A tryptophan in a β-strand, just past a loop carrying a leucine and a phenylalanine, was the landmark of this site on a chalcone isomerase domain-containing protein from Pseudoalteromonas. The binder was a nanobody, numbered here sequentially rather than by an antibody scheme.

Target sequence: MLGRLLLCLTLATNVAYASVAQKLIPSAKPVGDSPTLTYLFWDIYQATLYAPDGEFDTASPFILKLHYLRDLNGEEIAKRSIEEMKKQGFKDEVQLSAWFRQMRTIFPNVTNGTELYGLRTEQGSSRFYRGATLIGEVDDPQFTKHFFAIWLSENTSEPAMRKALLNEN

Starting nanobody: QVQLQESGGGLVQAGGSLRLSCAASAAGVRIDLMGWYRQAPGKERAAAAAAETRDTTIAADSVKGRFTISRDNAKNTVYLQMNSLKPEDTAVYYCAAGLNPESFDEYWGQGTQVTVSS

Co-folded model of the target and the binder:
Amino acid sequence: MLGRLLLCLTLATNVAYASVAQKLIPSAKPVGDSPTLTYLFWDIYQATLYAPDGEFDTASPFILKLHYLRDLNGEEIAKRSIEEMKKQGFKDEVQLSAWFRQMRTIFPNVTNGTELYGLRTEQGSSRFYRGATLIGEVDDPQFTKHFFAIWLSENTSEPAMRKALLNEN
Amino acid sequence: QVQLQESGGGLVQAGGSLRLSCAASAAGVRIDLMGWYRQAPGKERAAAAAAETRDTTIAADSVKGRFTISRDNAKNTVYLQMNSLKPEDTAVYYCAAGLNPESFDEYWGQGTQVTVSS
Repeated sequence: MLGRLLLCLTLATNVAYASVAQKLIPSAKPVGDSPTLTYLFWDIYQATLYAPDGEFDTASPFILKLHYLRDLNGEEIAKRSIEEMKKQGFKDEVQLSAWFRQMRTIFPNVTNGTELYGLRTEQGSSRFYRGATLIGEVDDPQFTKHFFAIWLSENTSEPAMRKALLNEN
Repeated sequence: QVQLQESGGGLVQAGGSLRLSCAASAAGVRIDLMGWYRQAPGKERAAAAAAETRDTTIAADSVKGRFTISRDNAKNTVYLQMNSLKPEDTAVYYCAAGLNPESFDEYWGQGTQVTVSS
């Protein structure tokens, strides 16, 4: 009886279940904090950066998780992503137009509680997931560089968010 | 385009009251949120209170119970009633307007000084 109780407690307390991040990168751990993007008084999403063993490297796989706190239109999310790339200094309007069309096809409408995951793959592509479900991929290393730069570049529009994501507070 | 016109700032003794107004002129543009930020000397601009078109209001913890925000959607005007004013409420008060949560377009007034003397 005592050995079964210890086994049951061990099974109940030590049963690990993989997060979506761990399903995508088995050793994934948060790199830093989970800051909230707030625009005026609107809380938009909480962001978390995951990397292998929690050690971020732009040349290795990583995951950006966005936990949305408000309903947003997917086409407007894509449009906003393009505007942020332009603010970072990317000027090629033909390429931006092509990337907008890809993102508009991939990005769903979101509601409060929707979780979207952006995976930078080993090959430098961007895969997008709604929860655990693959919803699209942009197989273009230039897209991947400039898309994730929205949060992770030193020129981000949200420097406090970047510092929190990267554990540089 | 949205233009914001603030009024009602000034000098007041501690414990006193002021009422700020901000009117938006917005030709053909719906404004989902209007609110007030404040910037004390040497500090970053911080949220004070906001009202959305659906009668949802938000107030910062530091002003809860003392400041009341109200909004007249027909006039695109927001009011901030500031009661029991304290010297730490001394700041430039900025009206801000957000069209909707997706656009990230924000509009700001020129600011109005509120000074609370002890």

All structures were predicted, and every effect reflects a computed rating of the interface rather than a measurement.

That tryptophan, target W42, initially touched binder D32 and L33 in CDR1, E52 in CDR2 and P101 in CDR3. Target L40 and F41 lay against the nanobody's framework and nearby CDR residues, while CDR3 ran along target Y39 and reached the helix bearing E76 and R80. Each variant was made from, and compared with, the best design so far, called the baseline.

## Variant 1: A50F/G98M/D105F

Combining A50F in CDR2 with G98M and D105F in CDR3 ranked lower than the starting design. Binder A50 had rested against target F41, G98 had grazed target Y39, L40 and W42, and the D105 backbone had hydrogen-bonded to Y39. The variant could not be placed reliably. All three side chains grew, so crowding was plausible, but no single mutation could be blamed.

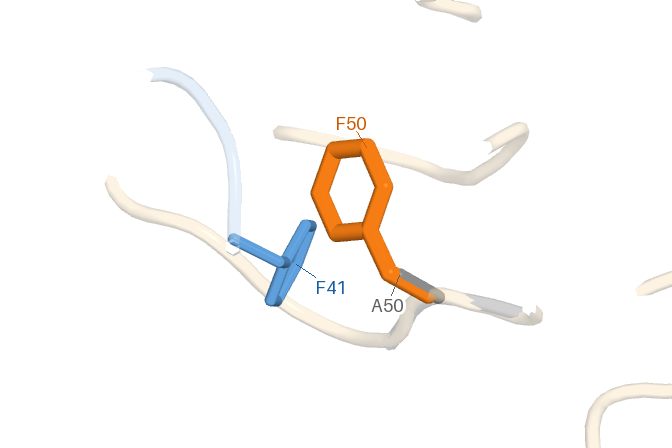
A50F beside target F41, overlaid on the earlier pose, with the old side chain gray, the new one orange and the target blue. Dashes in these pictures mark polar contacts in a single prediction; the text goes by what most predictions agree on, which may be fewer bonds.

## Variant 2: E106D

E106D in CDR3 ranked about level with the baseline and was not kept. Like the glutamate, the aspartate lay against target Y39 and L40, suggesting that the extra methylene contributed little.

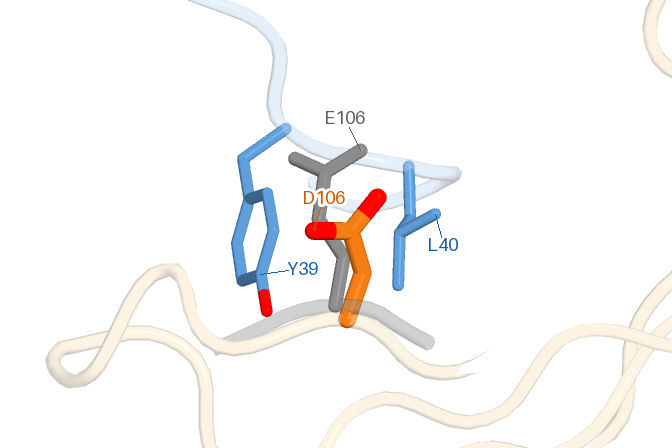
E106D next to target Y39 and L40.

## Variant 3: E52Q/P101R/E102D

E52Q/P101R/E102D, spanning CDR2 and CDR3, underperformed in silico. Binder E52 had formed a hydrogen bond to target W42 and a salt bridge with target R70. P101 had touched the same pair, and E102 had touched target L72 and E76. No trustworthy pose emerged, but neutralizing an acid while adding an arginine near R70 could have replaced attraction with repulsion.

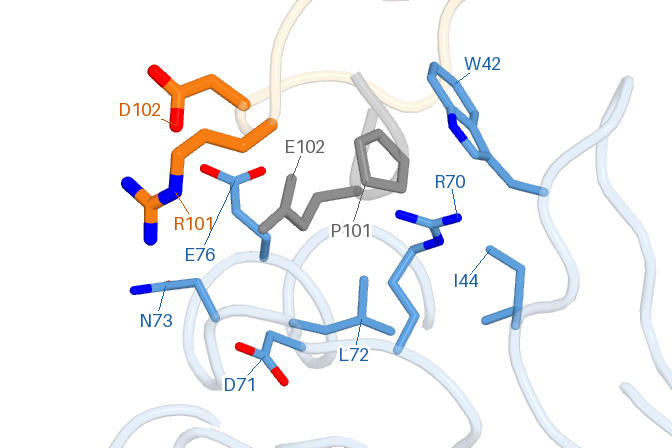
P101R and E102D overlaid on the earlier pose, near target W42, R70, L72 and E76.

## Variant 4: E102D

On its own, E102D left the ranking essentially unchanged and was not adopted. The shorter acid still touched target L72 and E76 and added a hydrogen bond to the target N73 backbone, while binder L33 lost contact with target L40. This made E52Q, P101R or the combination the likelier cause of the previous drop.

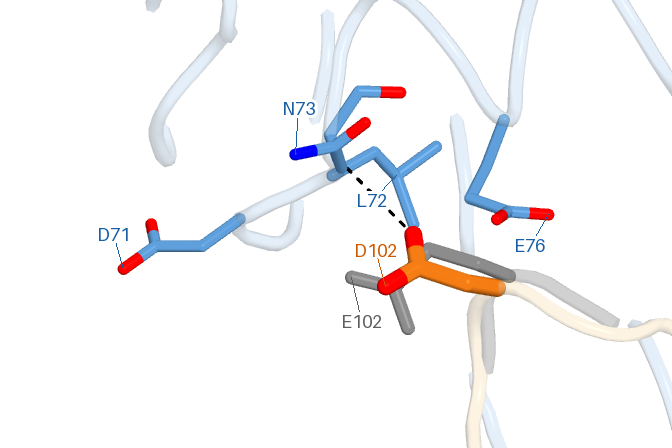
E102D among target D71, L72, N73 and E76.

## Variant 5: I58F

I58F in CDR2 outperformed the starting design in silico and became the baseline. Both side chains packed against target F41, so the partner stayed the same. A flat aromatic ring may simply have fitted that phenylalanine better than a branched aliphatic group did.

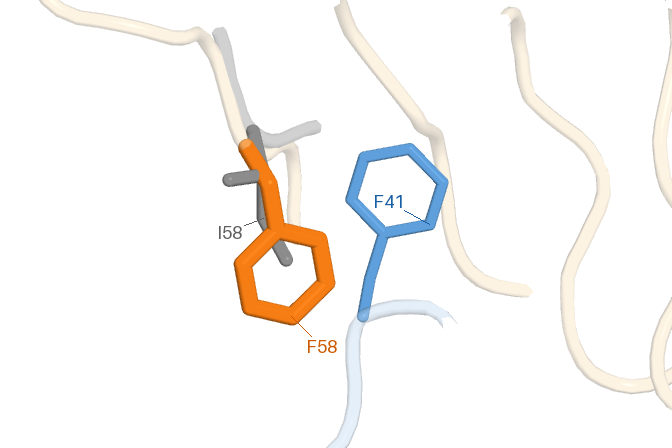
I58F beside target F41.

## Variant 6: F58W/S103V

Pairing F58W with S103V in CDR3 gave a design that ranked lower. Binder F58 had sat against target F41, whereas S103 had only brushed target Y39 and R80. The variant's placement was uncertain, leaving open whether the larger ring, the loss of a small polar residue, or both were responsible.

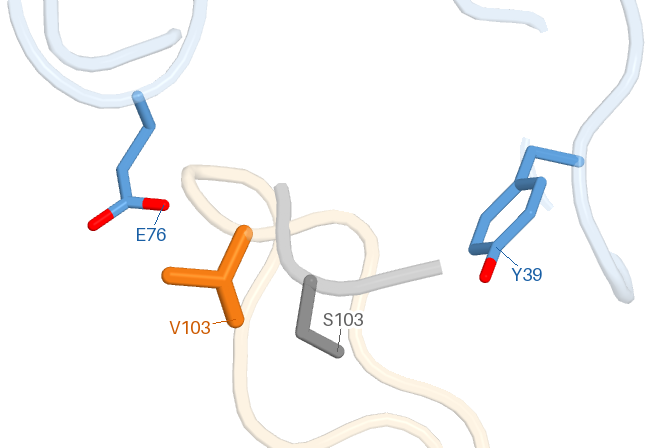
S103V with target Y39 and E76.

## Variant 7: S103L

S103L alone ranked far lower, and the I58F baseline stood. The serine's marginal contacts with target Y39 and R80 did not explain so large a fall, and there was no dependable new pose to inspect. Serine may have supported a CDR3 shape that a bulkier, hydrophobic residue disturbed, which would also fit the valine variant.

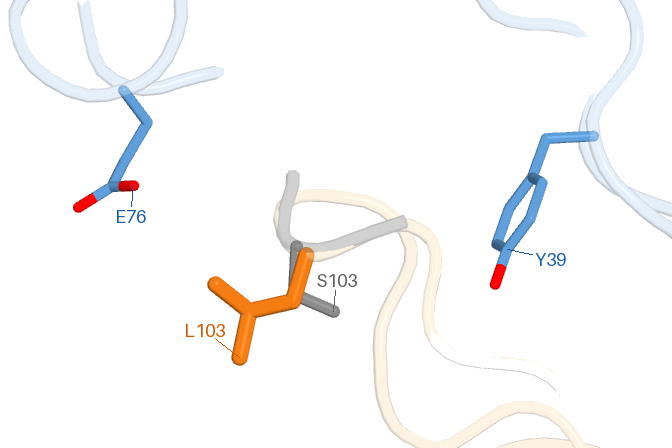
S103L with target Y39 and E76.

## Variant 8: P101Y/E102S

The CDR3 pair P101Y/E102S ranked far higher and was carried forward. Proline had touched only target W42 and R70. Tyrosine hydrogen-bonded to both and extended the packing to target Y39, I44 and L72, as suits a ring with a polar tip on a mixed surface. At binder position 102, glutamate had contacted target L72, N73 and E76, whereas serine bonded to the E76 backbone and touched K79 in the helix.

Elsewhere, target W42 gained binder T56 and F58 as partners and lost D32. Binder F104 gave up its backbone hydrogen bond to target Y39, and binder R54 came near the like-charged target R70. The tyrosine looked like the main contributor, but this variant could not separate the two mutations.

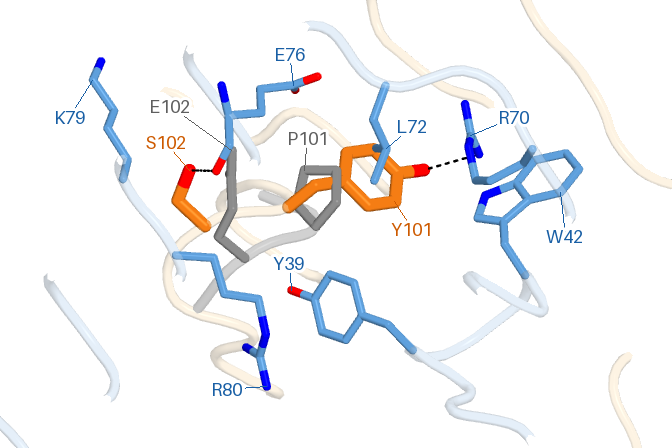
P101Y/E102S near target Y39, W42, R70, L72, E76 and K79, with the old binder overlaid on the new pose.

## Variant 9: S102D/S103G

S102D/S103G underperformed by a wide margin in silico. In the baseline, both CDR3 serines engaged helical target residues: S102 bonded to the backbone of E76, and the S103 backbone bonded to K87. The new complex was too uncertain to interpret. An aspartate near target E76 and E83 might have been repelled, although earlier designs had carried acids here, or glycine might have loosened the loop.

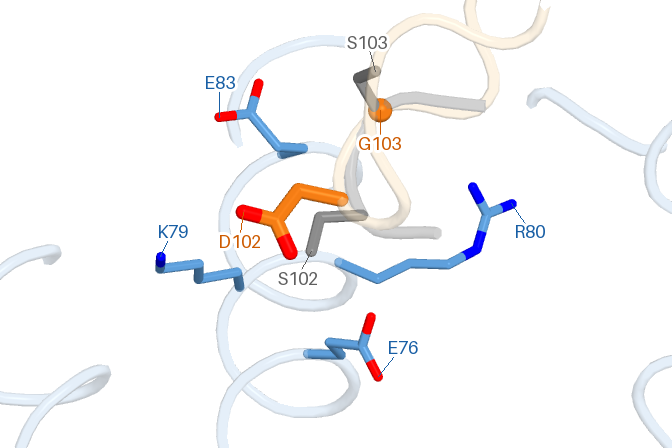
S102D/S103G overlaid on the earlier pose, beside target E76, K79, R80 and E83.

## Variant 10: Y101L

With Y101L, the design ranked lower, so the tyrosine stayed. Leucine touched only target Y39, giving up the packing on W42, I44, R70 and L72 along with the hydrogen bonds. Binder L99 also lost its backbone bond to target Y39, although binder A50 picked up target W42. Hydrophobicity alone apparently could not replace tyrosine's reach and hydroxyl group.

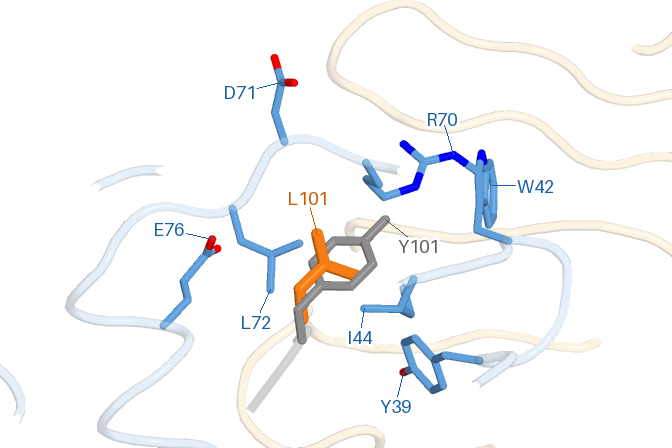
Y101L among target Y39, W42, I44, R70 and L72.

## Variant 11: N100V

N100V in CDR3 ranked far below the baseline. The asparagine had hydrogen-bonded to target Y39 through its backbone, which valine could in principle also do, yet no reliable pose was found. Asparagine adopts turn geometries that β-branched residues resist, so altered loop shape was a possible cause.

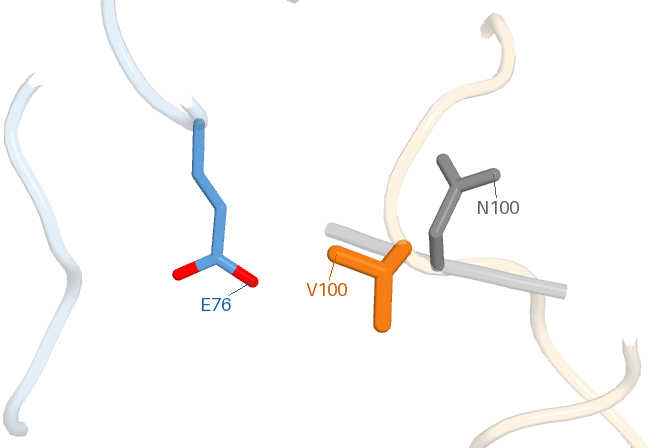
N100V overlaid on the earlier pose, with target E76.

## Variant 12: L33Y

In CDR1, L33Y heavily underperformed in silico. Leucine had packed against target L40, F41 and W42, but tyrosine retained only W42 and the nanobody shifted. Framework Y37 lost its hydrogen bond to the target L40 backbone and its packing on F41. New contacts, including a salt bridge from binder R54 to target D71, did not compensate. The ring was probably too large for this spot.

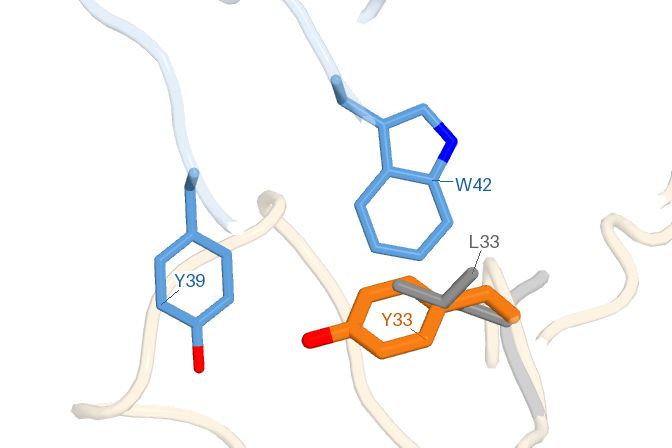
L33Y beside target Y39 and W42, with the old binder overlaid on the new pose.

## Variant 13: E52Y

E52Y in CDR2 ranked far lower. Tyrosine packed against target F41 and W42 and bonded to the F41 backbone, but the glutamate's salt bridge with target R70 and hydrogen bond to W42 were gone. Binder T56 and F58 also came off W42, while binder Y101 gained target D71. Losing the charge and adding bulk seemed to outweigh the new contacts.

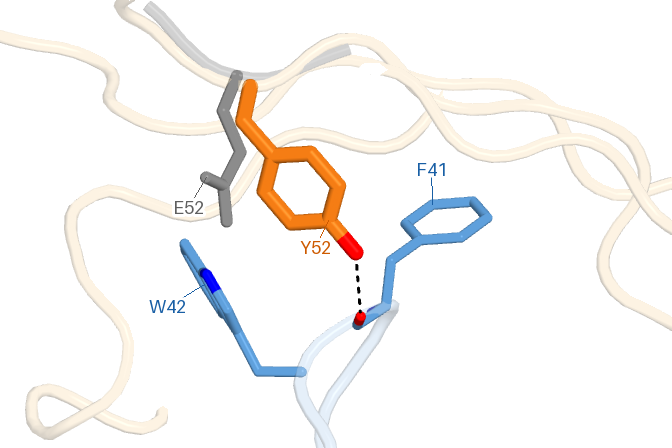
E52Y beside target F41 and W42, with the old binder overlaid on the new pose.

## Variant 14: E52D

E52D ranked higher and became the baseline. Aspartate preserved the salt bridge with target R70 while giving up the glutamate's contacts with W42, and binder S102 gained packing and a backbone hydrogen bond to target R80. Together with the glutamine and tyrosine variants, this suggested that charge mattered most here, and that a shorter acid supplied it with a better fit.

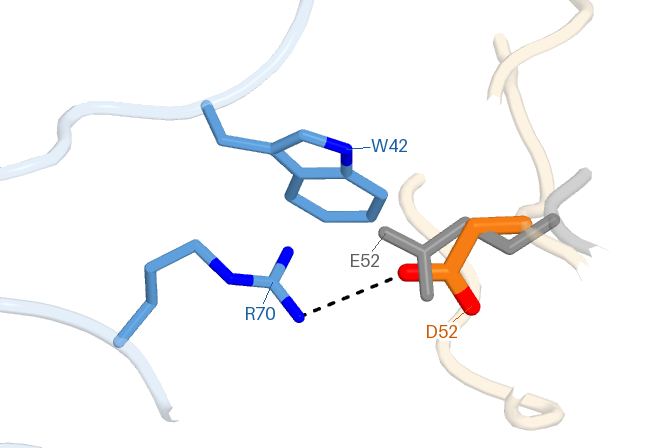
E52D with target W42 and R70.

## Variant 15: L33I/D105K/E106D

L33I/D105K/E106D, across CDR1 and CDR3, outperformed the baseline in silico and was kept. Binder L33 had by then been touching target Y39, L40 and W42, and isoleucine exchanged L40 for F41. Binder position 105 retained its backbone bond to target Y39 despite the charge reversal, and position 106 still touched L40. E106D had been neutral in an earlier background, but the gain could not be assigned to any one mutation.

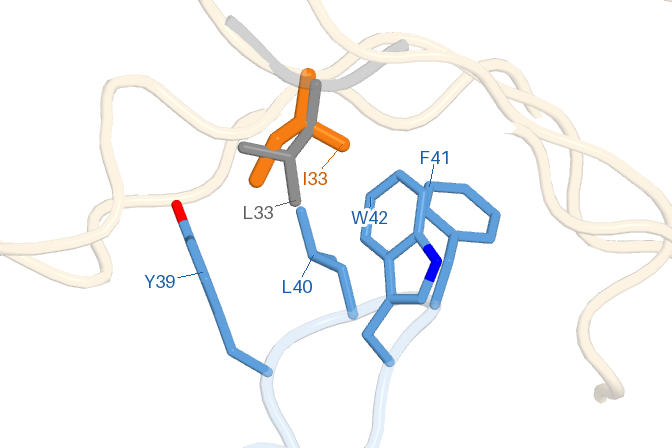
L33I against target Y39, L40, F41 and W42.

## What the predictions favored

The best design carried L33I/E52D/I58F/P101Y/E102S/D105K/E106D. It ranked far higher than the start, with a confidently predicted interface.

Final nanobody: QVQLQESGGGLVQAGGSLRLSCAASAAGVRIDIMGWYRQAPGKERAAAAAADTRDTTFAADSVKGRFTISRDNAKNTVYLQMNSLKPEDTAVYYCAAGLNYSSFKDYWGQGTQVTVSS

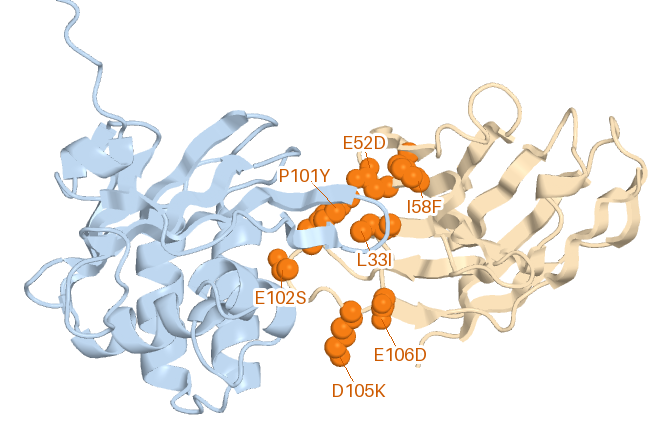
The whole final complex, with the target pale blue, the binder pale orange and the mutated side chains as orange spheres.

The predictions favored a closely fitted, largely hydrophobic surface around target Y39, L40, F41 and W42. On the binder, that meant a medium aliphatic residue at 33, phenylalanine at 58 and tyrosine at 101, supported by the unchanged Y37, F104 and W108. Target R70 was best met by a short acid at binder position 52 and a hydrogen bond from Y101.

In CDR3, the backbones of 99, 100 and 105 held target Y39, and the preferred designs had asparagine at 100 and serines at 102 and 103 by the helical part of the site. Positions 105 and 106 tolerated some change. The mutations to avoid were tyrosine at 33 or 52, leucine at 101 and branched hydrophobic residues at 100 or 103. Extra bulk at 50, 58 and 98 was also suspect, though it was tested only in combinations.